A nanobody against a nitrogen fixation protein, step by step

Our starting design is a 115-residue nanobody that lays its three CDR loops and some framework against a nitrogen fixation protein from Alphaproteobacteria. All structures and binding effects here are computed estimates that only experiments could confirm.

Target: MRIAVTSQNFRTVTGHAGKTRRFLLYEVGADGEPNETGRLDLPKDMTVHSASPDAPHPLDDCDCIVTGSCGEGFPRKMARRHISVYVTDLTDPAAAVRAAASGRTTH

Starting nanobody: QVQLQESGGGLVQAGGSLRLSCAVSGITISDYSMYWYRQAPGKQRELVAIIMIGDRTFYADSAKGRFTISRDNTKNTVYLQMDNLKPEDTAVYYCNALRGDEDYWGQGTQVTVSS

Structure prediction before any mutation:
Amino acid sequence: MRIAVTSQNFRTVTGHAGKTRRFLLYEVGADGEPNETGRLDLPKDMTVHSASPDAPHPLDDCDCIVTGSCGEGFPRKMARRHISVYVTDLTDPAAAVRAAASGRTTH
Amino acid sequence: QVQLQESGGGLVQAGGSLRLSCAVSGITISDYSMYWYRQAPGKQRELVAIIMIGDRTFYADSAKGRFTISRDNTKNTVYLQMDNLKPEDTAVYYCNALRGDEDYWGQGTQVTVSS
Repeated sequence: MRIAVTSQNFRTVTGHAGKTRRFLLYEVGADGEPNETGRLDLPKDMTVHSASPDAPHPLDDCDCIVTGSCGEGFPRKMARRHISVYVTDLTDPAAAVRAAASGRTTH
Repeated sequence: QVQLQESGGGLVQAGGSLRLSCAVSGITISDYSMYWYRQAPGKQRELVAIIMIGDRTFYADSAKGRFTISRDNTKNTVYLQMDNLKPEDTAVYYCNALRGDEDYWGQGTQVTVSS
């Protein structure tokens, strides 16, 4: 499971998911433990807000985006890309990723 | 002082291959997201490929399956391997390093693909 966390400082969960350019990248394996595997700086014209909805996007590999906040249209934009959105008050990225991964139950 | 220097461009026949290099000084590329862009005459500059911190990659549709971005952190150099080149790939190719508000560009290298 691949999870991206909105993080302007690469240390904490931040908000404004549709306009943010910076993401921590995590993988969660069978053991349920989040592992930071990378970081992404989007070009200014490739924020979710600015990007063409029909073009491939660097976030398309993710199953979930974890964020402190997002606009009303953001979850629908991500759903079109098969990406779920987890909004949280948690500020520690690994804790937020663990919560999002355990909350994503599929049948 | 940050410098990005592209090389490896040139004239090649359709179906051929080229390897572009972007030699970087003044920053450590493993701390940056590294990009290749291209711009054909009369067209907008377009993204070709990204190599992220942690080495995950992304490719535009026009490049997917034919181009490979990579980097060598010991040489502080980013590469773009371009295979099965088409006349539509004719453009100036630019290397870019991005970290937050830090946004550094090379001068570009010309790639010309003849039919």

Numbering runs sequentially along each chain, without an antibody scheme. In CDR1, Y35 hydrogen-bonds to the backbone of target D41. In CDR2, I53 pairs backbones with target R39, M52 rests on target L40, and F58 covers target P56, H57 and P58. CDR3 meets target R21 and D41, while framework L47 touches target M46. Every swap is in the nanobody.

The backbone of G100 hydrogen-bonds to target R21 and D41, while D101 only grazes R21. Does G100Q+D101E reduce binding?

Prediction: No, it increases it. Q100 keeps both bonds and adds packing on target R22, and E101 forms a salt bridge with R21. The longer side chains probably reach these arginines more easily. Both swaps carry forward.

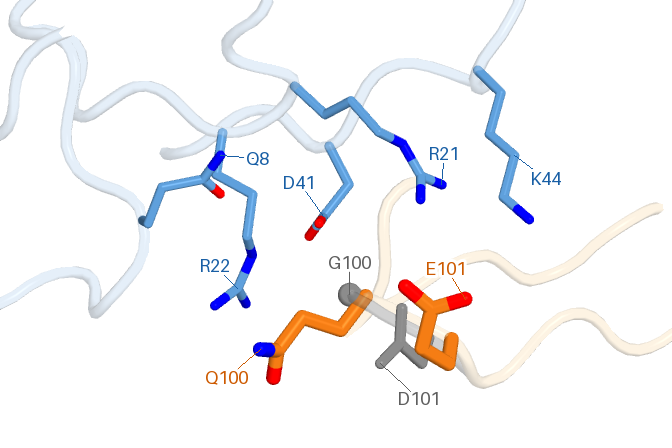
G100Q+D101E near target R21, R22 and D41, with old side chains gray, new ones orange and target residues blue. The close-ups each come from a single predicted structure, whose polar contacts are dashed; the text follows the consensus of the predictions, so the two can differ.

G54 skims target T37 and G38, and L98 rests on target D41 and P43. Does G54F+L98A make a better or a worse binder?

Prediction: A far worse one. F54 spreads over target E36 to R39, but A98 loses P43 and the backbone bond from I53 to target R39 disappears. The new ring may displace CDR2. We keep neither swap.

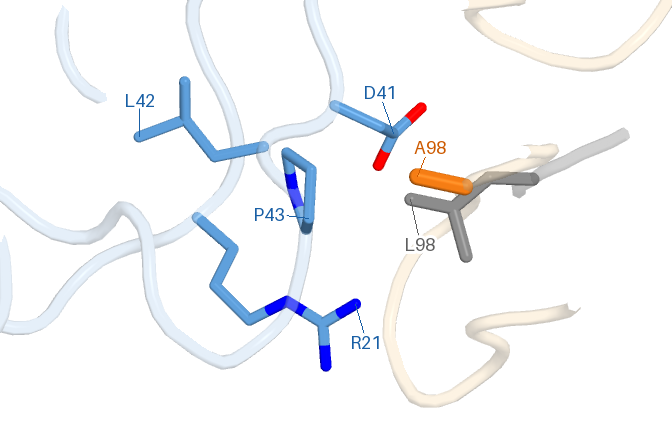
L98A beside target D41, L42 and P43.

T57 lies at the fringe, brushing target D61, while L98 again sits on target D41 and P43. Might T57Q+L98F weaken binding?

Prediction: Yes, greatly. No reliable bound arrangement emerges, so contacts cannot explain the loss, though a ring may be too bulky at 98. The pair is dropped.

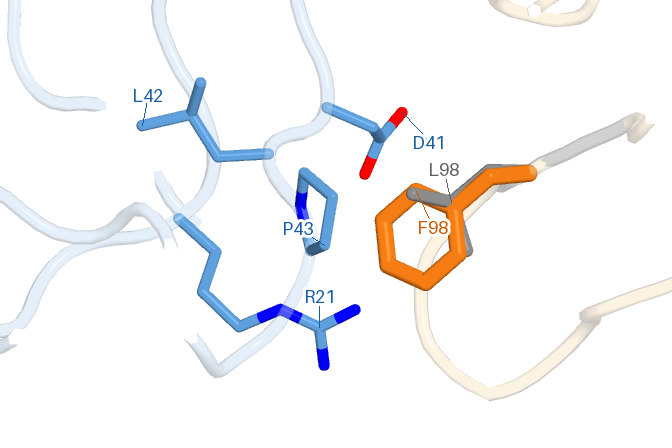
L98F near target D41, L42 and P43, laid onto the earlier design's pose.

Q100 touches target R21, R22 and D41, and E101 pairs with R21. How would you characterise the effect of Q100Y+E101Y?

Prediction: Unfavourable; binding suffers. Y100 holds on to R22 and D41 but loses the bond to R21, and Y101 merely brushes R22. Giving up the salt bridge is a plausible cost. Glutamine and glutamate stay.

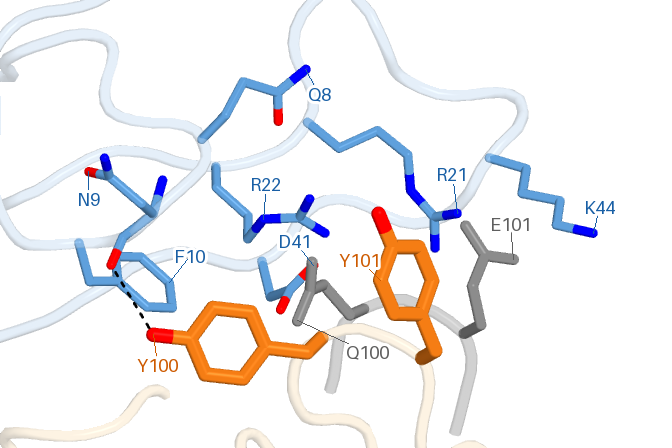
Q100Y+E101Y near target R21, R22 and D41.

S33 hydrogen-bonds to the backbone of target D41, and I53 both packs against target R39 and bonds to its backbone. Does S33T+I53V reduce binding?

Prediction: No, it increases it. Both positions keep their contacts, and the gains come elsewhere: Y35 reaches target M46, Q100 meets target F10, and E101 now pairs with target R22. The pair may let the nanobody settle more snugly. This becomes the best design so far.

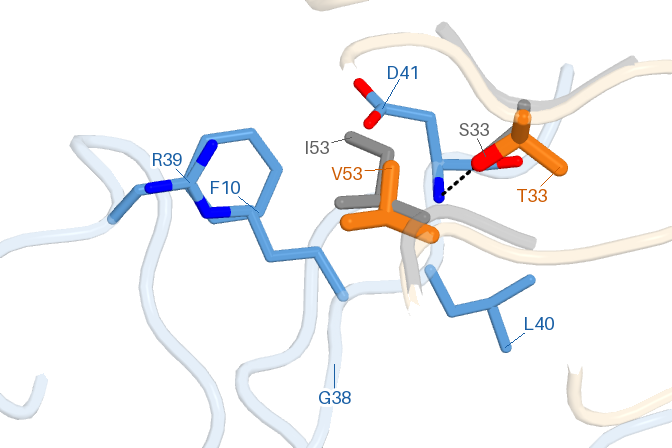
S33T+I53V along target R39, L40 and D41.

T33 now supplies that bond to target D41, and I50 leans on target P58. Is the binder better or worse with T33G+I50V?

Prediction: Much worse. Neither smaller residue keeps a lasting contact, and L98 slips off target L42 and P43. Losing a hydroxyl and hydrophobic reach together probably loosens the interface. We retain T33 and I50.

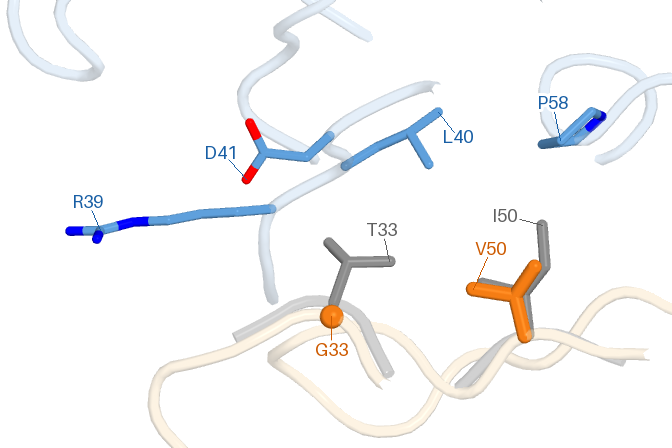
T33G+I50V near target D41 and P58.

I50 shares target P58 with F58, which also covers target P56 and H57. Would I50L+F58W give a weaker binder?

Prediction: Yes, a weaker one. Both keep their packing, and W58 adds a hydrogen bond to the H57 backbone, yet Y35 loses target M46. The contacts leave the decline largely unexplained, and the pair is set aside.

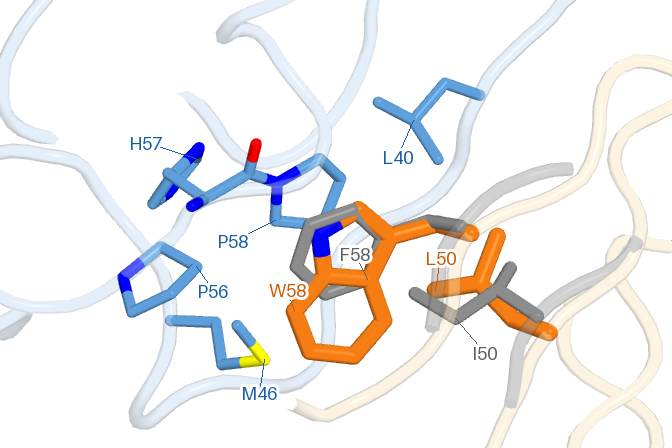
I50L+F58W against target P56, H57 and P58.

Y35 bonds to the backbone of target D41 and packs against target P43 and M46, while L98 covers target D41, L42 and P43. What effect does Y35E+L98V have?

Prediction: Very unfavourable. The nanobody finds no dependable placement. Possibly a carboxylate is unwelcome near acidic D41 and its nonpolar neighbours, or valine is too short. Neither swap is kept.

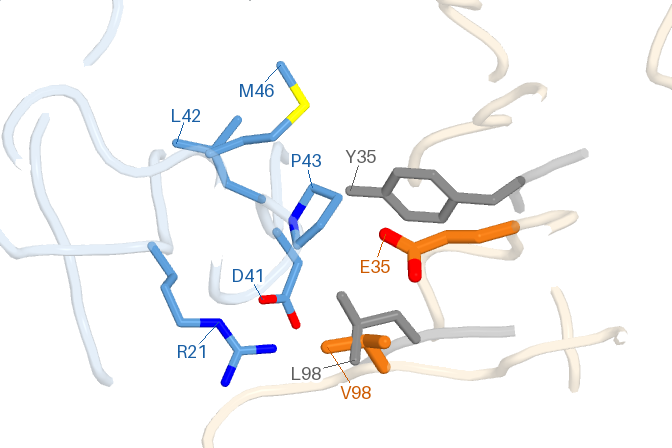
Y35E+L98V near target D41, L42, P43 and M46.

V53 lies against target R39, backbone bonded to backbone, and R99 has only a glancing contact with target D41. Does V53F+R99S reduce binding?

Prediction: Yes, sharply. The modelled complex is too uncertain to interpret. A ring might crowd the backbone pairing, or R99 might support its own loop. We discard both swaps.

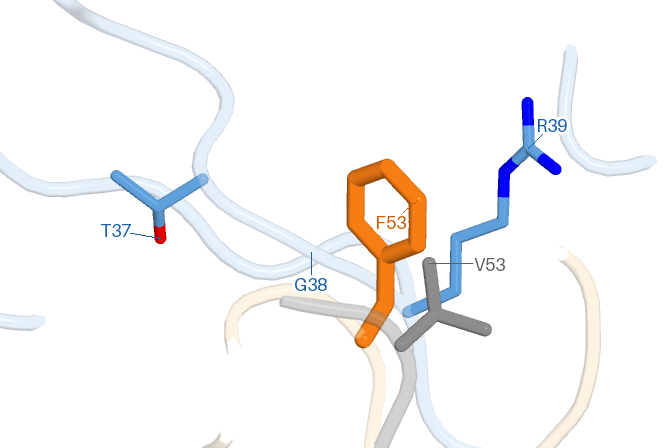
V53F beside target T37, G38 and R39, laid onto the earlier design's pose.

T33 bonds to the backbone of target D41, and M52 sits on target L40. Does T33N+M52F leave us with a better or a worse binder?

Prediction: A far worse binder. F52 extends to target L42 and P58, but N33 loses the hydrogen bond, I50 leaves P58, and V53 stops packing on target R39. The ring may gain contacts at its neighbours' expense. T33 and M52 stay.

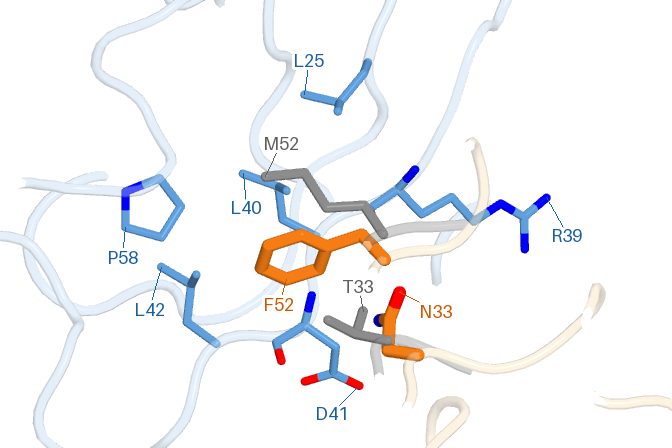
T33N+M52F near target L40, D41, L42 and P58.

Y35 touches target D41, P43 and M46, and F58 covers target P56 to P58. Can you tell whether Y35F+F58Y weakens binding?

Prediction: Not weaker, just about equivalent. F35 keeps only P43, while Y58 retains its packing and hydrogen-bonds to the backbones of P56 and H57. One hydroxyl's gain may offset the other's loss. The best design so far is unchanged.

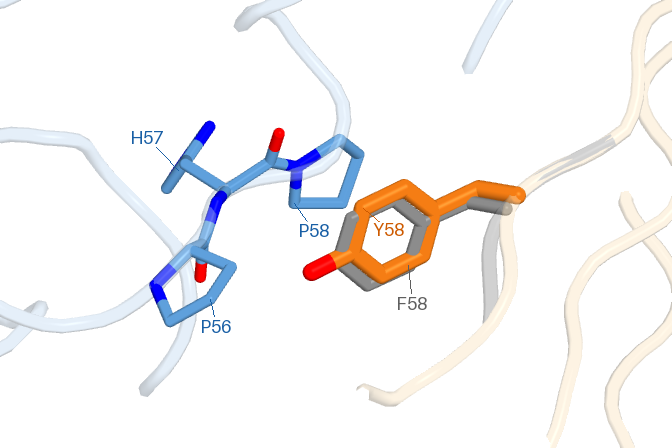
F58Y against target P56, H57 and P58.

Take the same rings, Y35 over target P43 and M46 and F58 over target P56 to P58. How does Y35T+F58S affect binding?

Prediction: It suffers badly, and no trustworthy pose remains. Small polar side chains presumably cannot replace the nonpolar surface of two rings. The rings stay.

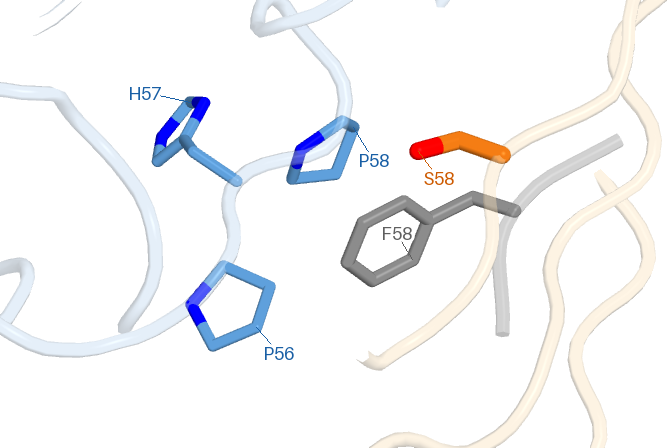
F58S beside target P56, H57 and P58.

V53 packs on target R39, and R56 sits close to target R2, a like charge. Does V53T+R56Y reduce binding?

Prediction: Yes, by a lot. Y56 packs on target R2 and L25 and hydrogen-bonds to target T37. T53 keeps the backbone pairing but trades its packing for another hydrogen bond, and Y35 and Q100 lose target M46 and F10, respectively. Position 53 may need a nonpolar side chain. Both swaps are dropped.

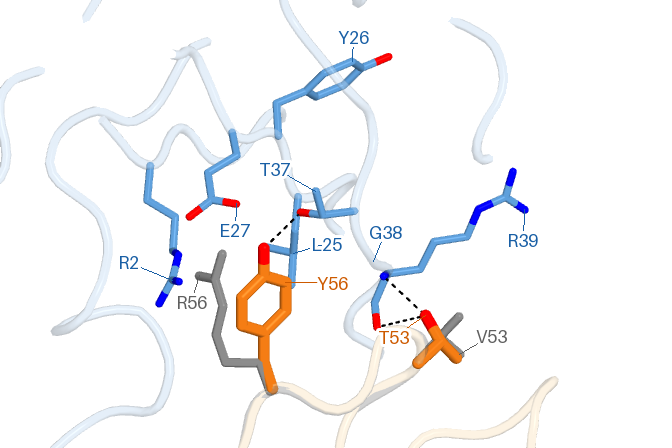
V53T+R56Y near target R2, L25, T37 and R39.

Again R56 faces target R2, and F58 lies across target P56 to P58. Better or worse with R56G+F58G?

Prediction: Worse. G56 makes no stable contact and G58 just brushes target D61. Nanobody Y35 and L47 pick up contacts on the uncovered prolines, which may partly compensate. We keep R56 and F58.

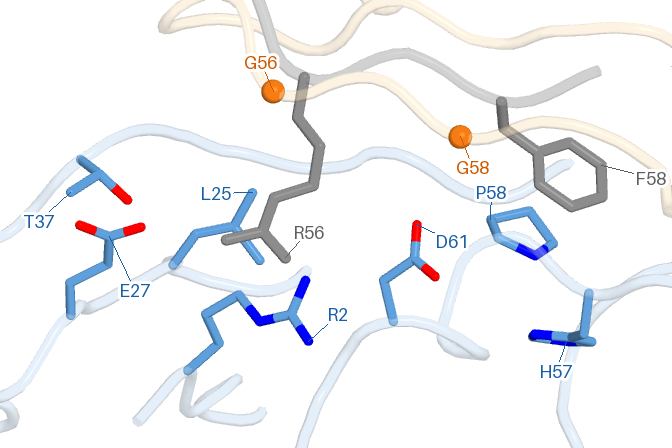
R56G+F58G near target R2, H57, P58 and D61.

L98 rests on target D41, L42 and P43, and E101 forms a salt bridge with target R22. Might L98N+E101I make a weaker binder?

Prediction: Yes, far weaker. N98 hydrogen-bonds to target R21 but gives up the packing, and I101 hardly reaches R22. The chemistry looks reversed, with a polar group at a nonpolar patch and a hydrocarbon beside a charge. Neither carries forward.

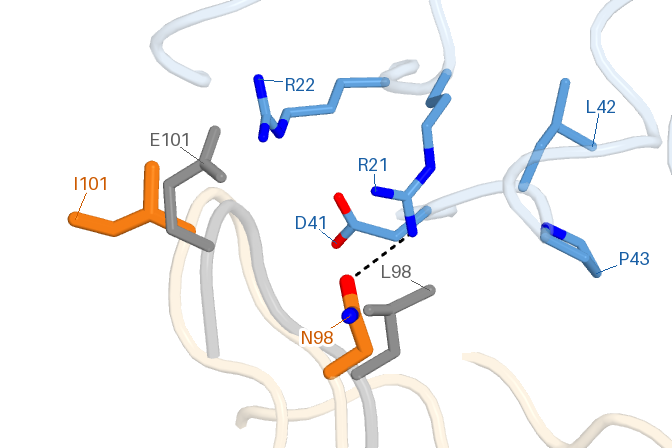
L98N+E101I near target R21, R22, L42 and P43.

R56 neighbours target R2, and R99 grazes target D41. How would you describe the effect of R56V+R99Y?

Prediction: Strongly unfavourable. With no credible pose to inspect, the cause stays open, but these arginines may contribute more than their sparse contacts suggest. Both remain.

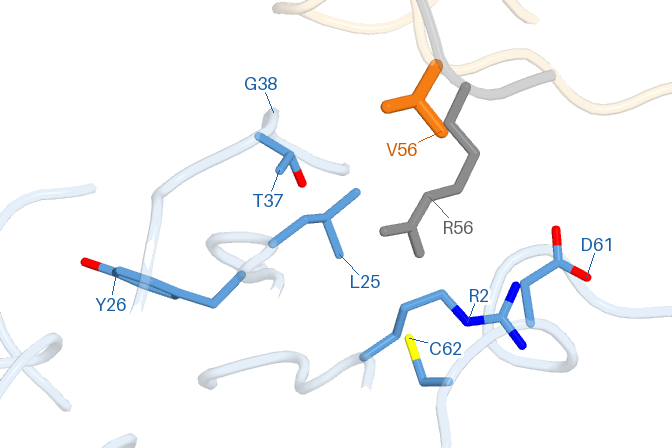
R56V near target R2, L25 and T37.

The best design overall carries S33T+I53V+G100Q+D101E. It is predicted to bind far better than the start, with a confidently modelled interface.

Final nanobody: QVQLQESGGGLVQAGGSLRLSCAVSGITISDYTMYWYRQAPGKQRELVAIIMVGDRTFYADSAKGRFTISRDNTKNTVYLQMDNLKPEDTAVYYCNALRQEEDYWGQGTQVTVSS

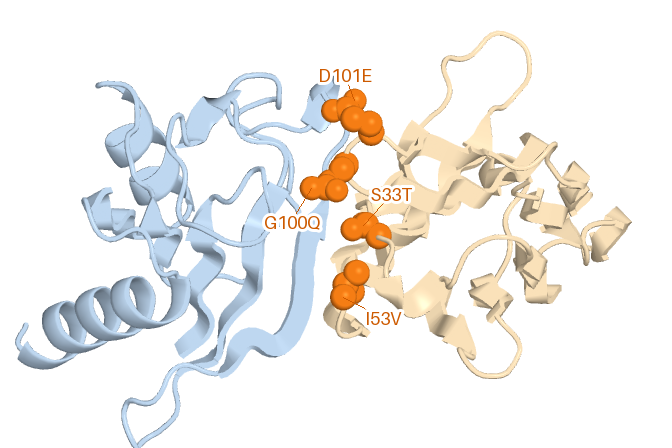
The whole final complex, target pale blue and nanobody pale orange, with side chains that differ from the start as orange spheres.

So what does this target want? Since the swaps come in pairs, each position's preference is an inference. Along target R39 to P43, the predictions favour a small hydroxyl-bearing residue at nanobody 33, methionine at 52, a compact nonpolar residue at 53 with its backbone pairing intact, and leucine at 98. They favour aromatic rings at 35 and 58, over target P43 and M46 and target P56 to P58 respectively, with isoleucine at 50 supporting the latter patch. Beside target R21 and R22, they favour glutamine at 100 and glutamate at 101.

The predictions argue against stripping away the rings, losing the acid at 101, or adding bulky aromatics at 52 to 54. They also give no support to replacing R56 or R99, however dispensable these look. Above all, they favour modest swaps that preserve the existing backbone bonds and packing.